Designing a minibinder against a PEP-CTERM protein

How can a small helical protein hold on to a surface of strands and loops that mixes oily side chains with polar groups? It must cover the former while replacing the hydrogen bonds that the latter make with water. Here the target is a PEP-CTERM protein-sorting domain-containing protein from Sphingomonadales, and the binder has 64 residues.

Target: MMKIKMLAFAAATAMATPASAATYIVNVSGNGVSATGSIETDGTLGLLARANVLDWQFNLTDVGGSFLINGPSNSQLLFFNAPALTATATGLFFDFSGSGAVLFQNPQVGSTINFLCYTGSALCGGSYNRISITVQNFGGGISQAGVQQIATAAAVPEPTAWAMMIAAVGMAGGALRRRRAVKTTVRFA

Starting binder: MSDSDDKLAQAFFLERQRGLRNPKLRDAFLAVLDKYSGNDYFTIEDMKKALKEFKKIEDDYDDQ

Predicted starting complex, target first:
């Protein structure tokens, strides 16, 4: 019984867990504007659509002041044109080189408009490749290029996350010890 | 994105902003946008349709 190694493989397969709702922290600033807050998804990893985003909250600031976007209670979320938002275990990523946009907008405050928009195209005010933030009709943009991380996954490790982190460190250590195997492929014929 | 799609997207955004800033048009414009709020994506074709609806709302208001 002690000579059989097959039992070691069964423990490794028990590390998978079902997806659950995920929270991503937004913190960006530049050019006189800023956005801080969070986005909650249904836990789907990979390319996201509108239905995968459950809630959002942002404190937006610019030269005109600040405004709280508070989820569906005072704002709309619109995904425009083409997919561009990707979720991973570490964060949310937006493809600023594509034609899509993701707009969080409060349209209901007097004659003013407040919004946060991620766009690779002209969809949110005519400039490509930017994060656009508008508070009380003032605003600014933060230039971006290519695929960029726009939010960081909240640190809520489950017990299996600890096991996966330990296993990943172990596998990385093993791989590093063998990465030099291909350096001497010289043939003398 | 084509040049014409870019111009359409700009026109849609500007017209949307204009209507949402006008208290007399805002609720009707929001109702148009809400028709698309359940879609995975608000497509270029959806923007064309929404622009037509925005213009109709403006025309109906001007006829009052």
């Amino acid at each position: 019984m002690m000579k059989i190694k097959m039992l070691a493989f069964a423990a490794a397969t028990a590390m998978a867990t079902p997806a659950s709702a995920a929270t991503y922290i937004v913190n960006v600033s530049g050019n006189g504007v800023s956005a801080t807050g969070s986005i909650e998804t249904d836990g789907t990893l990979g390319l996201l659509a509108r239905a995968n985003v459950l809630d959002w909250q942002f404190n937006l600031t610019d030269v005109g002041g600040s405004f709280l976007i508070n989820g569906p209670s005072n704002s709309q979320l619109l995904f425009f044109n083409a997919p561009a938002l990707t979720a991973t275990a570490t964060g949310l990523f937006f493809d600023f080189s594509g034609s899509g946009a993701v707009l969080f907008q409060n349209p209901q405050v007097g004659s003013t408009i407040n919004f946060l928009c991620y766009t690779g195209s002209a969809l949110c005010g005519g400039s490509y490749n930017r994060i656009s933030i508008t508070v009380q009709n003032f605003g600014g943009g933060i230039s971006q290029a290519g695929v960029q991380q726009i939010a960081t996954a909240a640190a809520v490790p489950e017990p299996t996350a600890w096991a996966m982190m330990i296993a990943a460190v172990g596998m990385a250590g093993g791989a590093l010890r063998r990465r030099r195997a291909v350096k001497t492929t010289v043939r003398f014929a | 994105m084509s040049d014409s799609d870019d111009k359409l997207a700009q026109a849609f955004f500007l017209e949307r902003q204009r209507g949402l800033r006008n208290p007399k048009l805002r609720d009707a414009f929001l109702a148009v946008l809400d028709k698309y709020s359940g879609n995975d994506y608000f497509t270029i074709e959806d923007m064309k349709k929404a622009l037509k609806e925005f213009k109709k709302i403006e025309d109906d208001y001007d006829d009052q």

All structures and outcomes here are computed, not measured, and real binding may differ. Each step mutates the binder and is compared with the reference, the best design so far.

1. Problem: Binder Arg16 hydrogen-bonds to target Gln105, and Ser37 grazes target Arg50 and Leu78. Loop residue Tyr41 bonds to the target's Leu48 backbone and lies against Ala49, Phe79, Ala82 and Pro83. So if I introduce Arg16Lys/Ser37Ala/Tyr41Phe, does predicted binding go down? Solution: No, it goes up, and this becomes the reference. Lys16 keeps its bond, Ala37 stays peripheral, and Phe41 loses the backbone bond but adds target Asn81. This largely nonpolar patch may suit a plain ring, though no mutation is isolated.

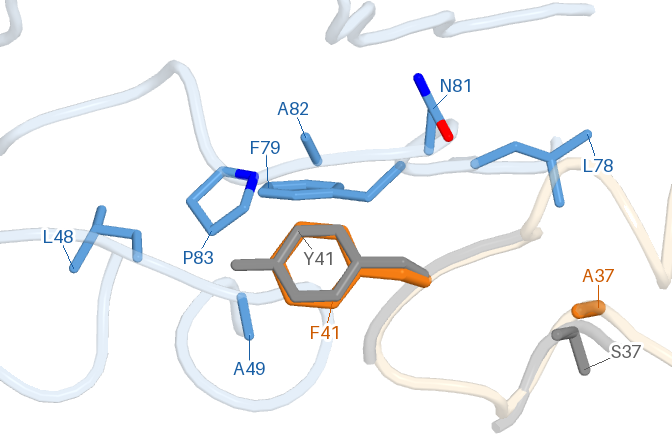
Tyr41Phe and Ser37Ala near target Leu48, Leu78, Phe79 and Asn81, with old side chains gray, new ones orange and target residues blue. In every panel, a dashed line is a polar contact in that particular model; a bond that most other predictions lack is treated as absent in the text.

2. Problem: On the binder's first helix, Phe13 rests against target Phe115, Leu123, Cys124 and Gly125, while Lys16 bonds to target Gln105. Would Phe13Leu/Lys16Tyr help or hurt the predicted interaction? Solution: Hurt, badly. Leu13 only brushes the target, and Tyr16 bonds to target Gln76 instead. Leucine is probably too small to replace the ring.

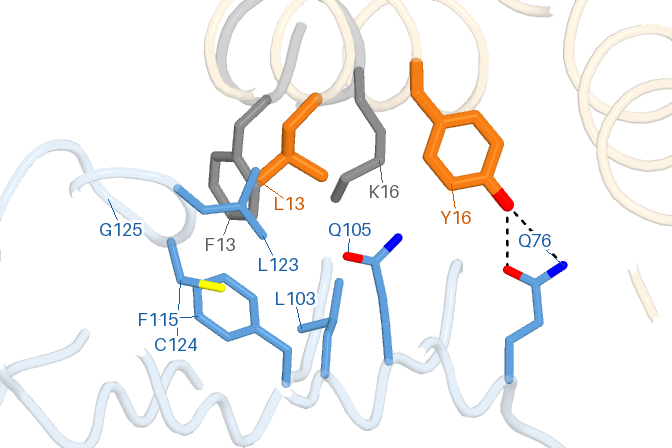
Phe13Leu/Lys16Tyr with target Gln76, Gln105, Phe115 and Leu123.

3. Problem: Binder Phe12 lies on target Phe80, Lys16 bonds to target Gln105, and Arg26, in the second helix, bonds to the target backbone at Pro107 and Gly110. Is predicted binding improved by Phe12Trp/Lys16Leu/Arg26Trp? Solution: It appears not; it worsens sharply, with no reliable placement of the binder. Tryptophan cannot reproduce arginine's array of hydrogen-bond donors, but any of the three could be responsible.

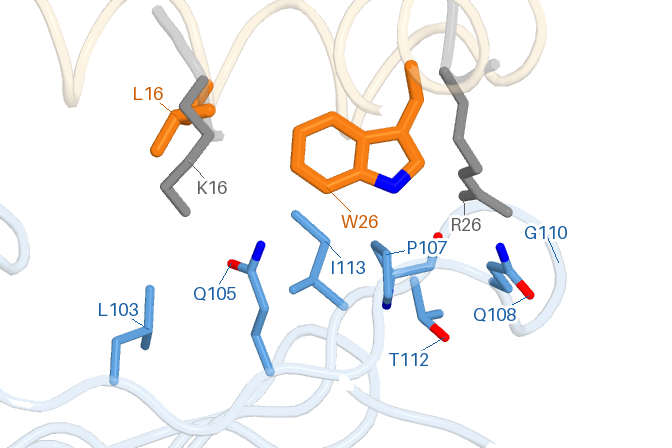
Arg26Trp and Lys16Leu, overlaid on the reference pose, with target Gln105, Pro107 and Gly110.

4. Problem: Binder Arg26 holds the target's loop backbone, and Phe41 covers target Ala49, Phe79 and Asn81 to Pro83. If I introduce Arg26Glu/Phe41His, does predicted binding go down? Solution: Yes, it drops steeply, and the pose becomes uncertain. Glutamate cannot donate hydrogen bonds to backbone carbonyls, and histidine brings polarity to an oily patch; either could matter.

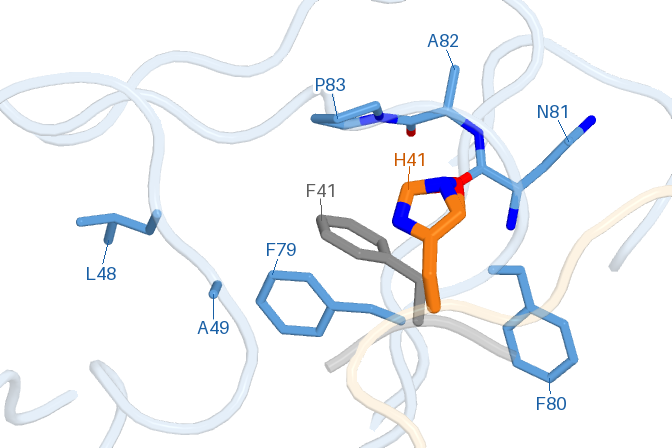
Phe41His with target Ala49, Phe79, Ala82 and Pro83.

5. Problem: Binder Phe13 spans target Phe115 and Leu123 to Gly125, and Lys16 bonds to target Gln105. Would Phe13Ile/Lys16His help or hurt modelled binding? Solution: Hurt. His16 preserves the bond, but Ile13 packs only against target Phe80 and Leu123. As with leucine, a smaller aliphatic group seems unable to cover the ring's footprint.

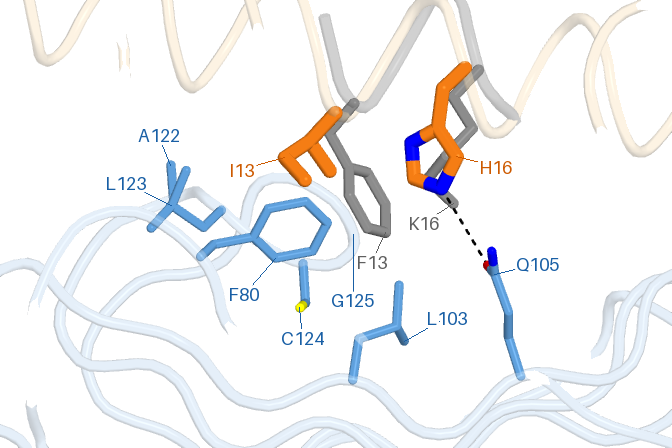
Phe13Ile/Lys16His with target Phe80, Gln105 and Leu123.

6. Problem: In a binder loop, Ala37 lightly touches target Arg50, Leu77 and Leu78, and Asn39 skims that same arginine. Is predicted binding improved by Ala37Tyr/Asn39Trp? Solution: It appears not; it is far weaker, with no dependable pose. Two large rings may crowd this edge or distort the loop.

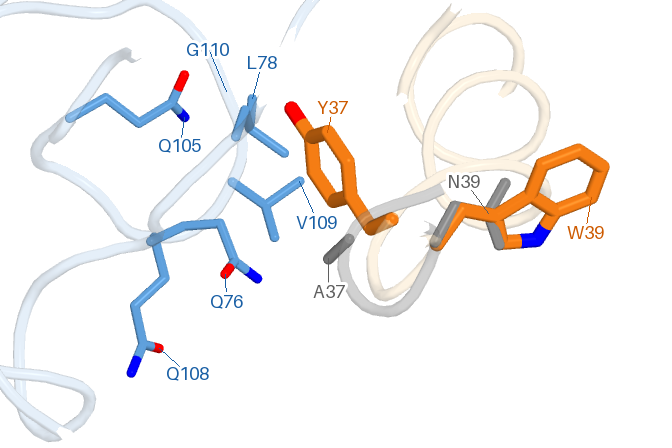
Ala37Tyr/Asn39Trp with target Gln76, Leu78 and Gln105.

7. Problem: In the first helix, binder Gln10 meets target Gly126, and Phe12 meets target Phe80. So if I introduce Gln10Lys/Phe12Ala, does expected binding go down? Solution: Yes, it falls a long way, and the binder finds no settled position. Removing a ring-to-ring contact is a plausible cause, although the added charge may contribute.

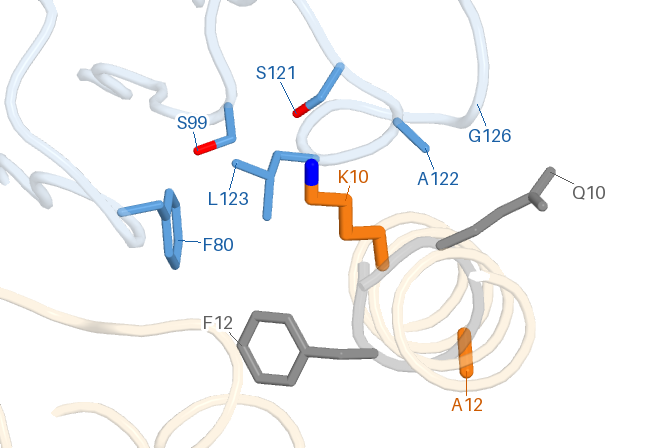
Gln10Lys/Phe12Ala, overlaid on the reference pose, with target Phe80 and Gly126.

8. Problem: Binder Phe42 pairs its backbone with target Phe79 and Asn81 and leans on Phe80. Met47, in the third helix, touches target Phe80 and Leu123. Would Phe42Met/Met47Gln help or hurt the predicted interaction? Solution: Help, giving a new reference. Met42 retains the pairing and packing, Gln47 hydrogen-bonds to target Asn81, and binder Phe41 now reaches target Phe80. The matched amides may explain part of the gain.

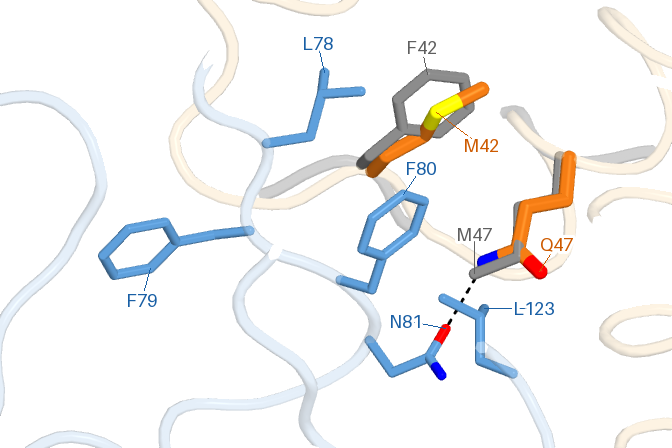
Phe42Met/Met47Gln with target Phe79, Phe80, Asn81 and Leu123.

9. Problem: Binder Pro23, in a loop, has no lasting target contact, while Met42 pairs with the target backbone and covers Phe80. Is modelled binding improved by Pro23Val/Met42Thr? Solution: It appears not; it worsens greatly, leaving the pose unresolved. Threonine may be too short and polar to cover that ring as phenylalanine and methionine do, or losing proline may loosen the binder.

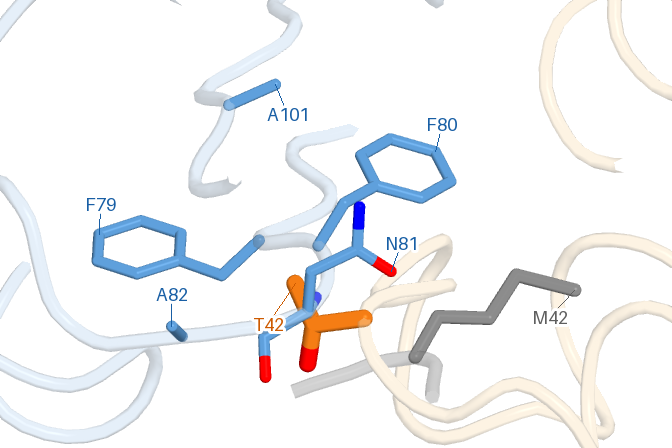
Met42Thr, overlaid on the reference pose, with target Phe79, Phe80 and Asn81.

10. Problem: Asp6, early in the binder's first helix, hydrogen-bonds to target Tyr128, and loop residue Asp40 touches target Ala49. If I introduce Asp6Glu/Asp40Gly, does predicted binding go down? Solution: No, it goes up, and both mutations join the reference. Glu6 packs against target Ser121 and Tyr128 and bonds to the Ala122 backbone. Gly40 adds a backbone bond to target Phe79, perhaps because glycine lets the loop bend closer. The second helix loses some contacts, apparently at an acceptable cost.

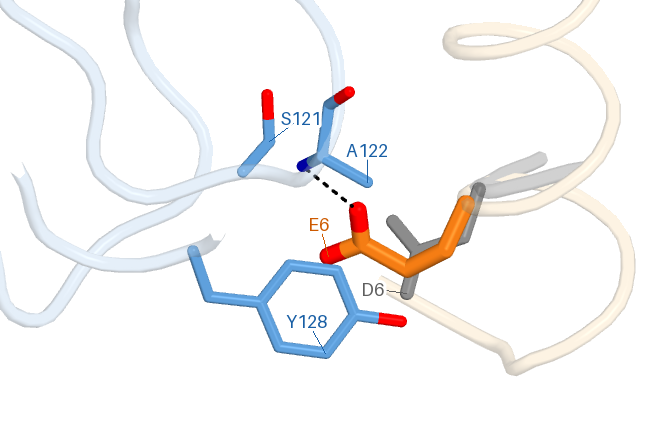
Asp6Glu with target Ser121, Ala122 and Tyr128.

11. Problem: Binder Lys16 bonds to target Gln105, while Leu33, in the second helix, makes no consistent target contact. Would Lys16Met/Leu33Ile help or hurt expected binding? Solution: Help, and the pair is carried forward. Met16 only grazes target Leu103 and Gln105, but Ile33 reaches target Leu78, and binder Gln17, Leu20 and Arg21 each gain packing. Better nonpolar fit may outweigh the lost bond.

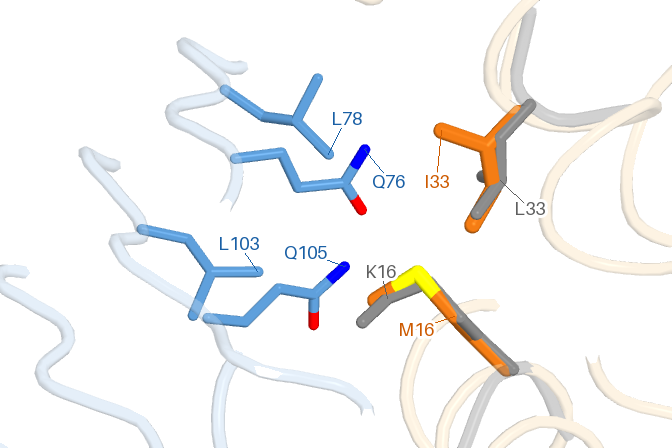
Lys16Met/Leu33Ile with target Leu78, Leu103 and Gln105.

12. Problem: Binder Glu6 engages target Ser121, Ala122 and Tyr128, and Asn39 sits at the fringe of target Arg50. Is predicted binding improved by Glu6Tyr/Asn39Leu? Solution: It appears not; it declines severely, and no trustworthy pose emerges. Tyrosine may be too bulky here, or the binder loop may need a small polar residue at 39, which would also fit step 6.

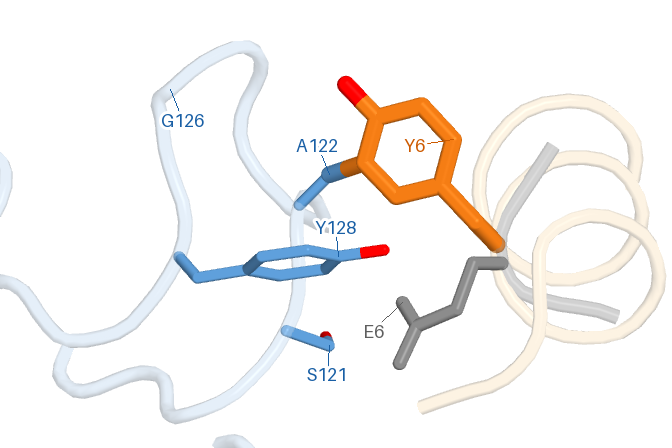
Glu6Tyr with target Ser121, Ala122 and Tyr128.

13. Problem: Along the first helix, binder Glu6 bonds to target Ala122, Met16 skims target Leu103 and Gln105, and Gln17 bonds to target Gln105 while resting on Ile113 and Phe115. So if I introduce Glu6Pro/Met16Leu/Gln17Phe, does predicted binding go down? Solution: Yes, it drops heavily. Pro6 loses steady contact, and Leu16 stays marginal. Phe17 adds packing but forfeits the hydrogen bond, while binder Phe13 loses target Phe115. The new ring may compete with its neighbor, and proline may disturb the helix.

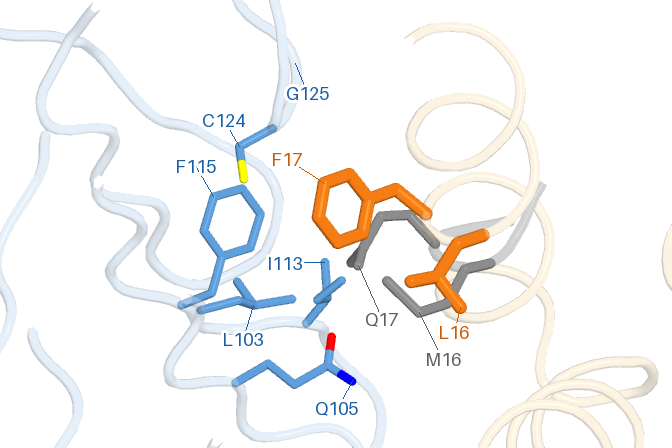
Gln17Phe and Met16Leu with target Leu103, Gln105, Ile113 and Phe115.

14. Problem: Binder Glu6 contacts target Ser121, Ala122 and Tyr128; Met16 brushes target Leu103 and Gln105, and Asn39 brushes target Arg50. Would Glu6Ala/Met16Tyr/Asn39Asp help or hurt the modelled interaction? Solution: Neither, really, so the reference stands. Ala6 makes little contact, Tyr16 bonds to target Gln76, and Asp39 remains peripheral. Glu6's bond thus seems dispensable, unless the other mutations compensate. Tolerance of Tyr16 here also points toward Phe13Leu as the trouble in step 2.

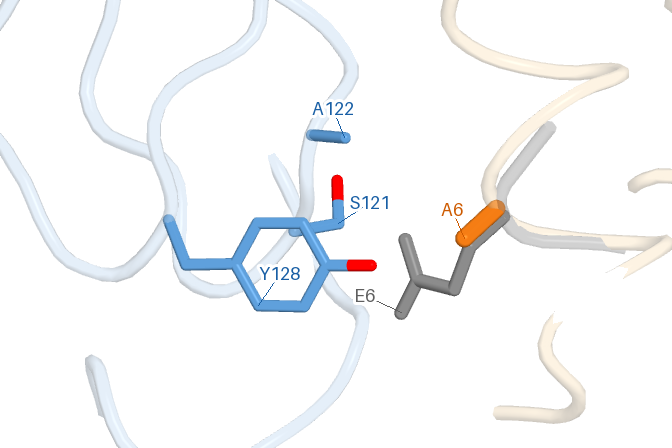
Glu6Ala with target Ser121, Ala122 and Tyr128.

15. Problem: Binder Phe12 lies on target Phe80, Gln17 bonds to target Gln105 and touches Ile113 and Phe115, and Phe41 covers target Phe79 to Ala82. Is predicted binding improved by Phe12Leu/Gln17Glu/Phe41Tyr? Solution: It appears not; it worsens considerably. Leu12 still reaches target Phe80, but Glu17 keeps only target Ile113. Tyr41 regains the bond to target Leu48, while binder Gly40 loses its backbone pairing. The lost hydrogen bonds may be costly, though the three effects cannot be separated.

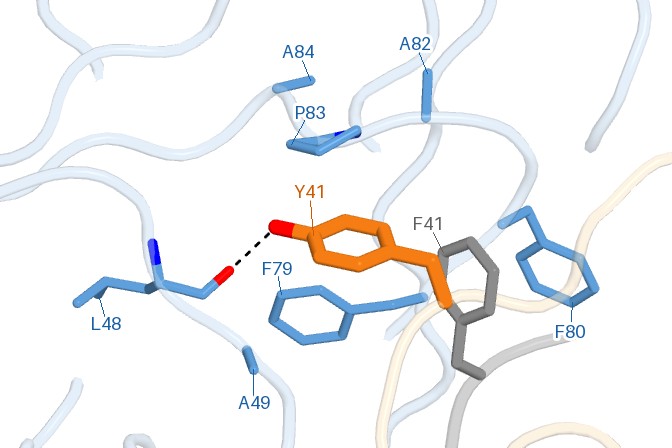
Phe41Tyr with target Leu48, Ala49, Phe79 and Pro83.

The best design is that of step 11, carrying Asp6Glu/Arg16Met/Leu33Ile/Ser37Ala/Asp40Gly/Tyr41Phe/Phe42Met/Met47Gln. Its interface is confidently modelled, and it is predicted to bind far better than the starting binder.

Final binder: MSDSDEKLAQAFFLEMQRGLRNPKLRDAFLAVIDKYAGNGFMTIEDQKKALKEFKKIEDDYDDQ

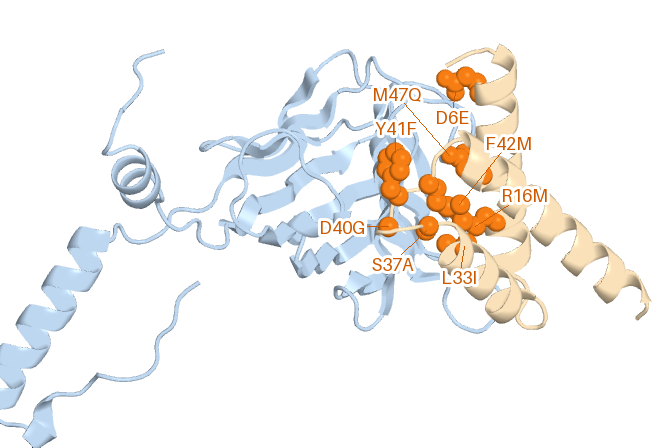
The final complex, with the target pale blue, the binder pale orange and side chains that differ from the start as orange spheres.

What does this target want? Since mutations always came in groups, the lessons are inferences. The predictions favor phenylalanine at binder positions 12 and 13, against target Phe80 and the Phe115/Leu123 patch. They favor Gln17 facing target Gln105, and Arg26 donating bonds to the target's Pro107 and Gly110 backbone. Along the target's Leu78 to Ala82 stretch, they favor nonpolar Ile33 and Phe41, backbone pairing through Gly40 and Met42, and an amide at 47 for target Asn81. Binder positions 6 and 16 allow more variety, with glutamate and methionine in the best design.

The predictions argue against replacing Phe12, Phe13, Gln17 or Arg26. They also disfavor designs with tyrosine or proline at 6, leucine at 16, large hydrophobic groups at 37 or 39, a polar ring at 41, or threonine at 42.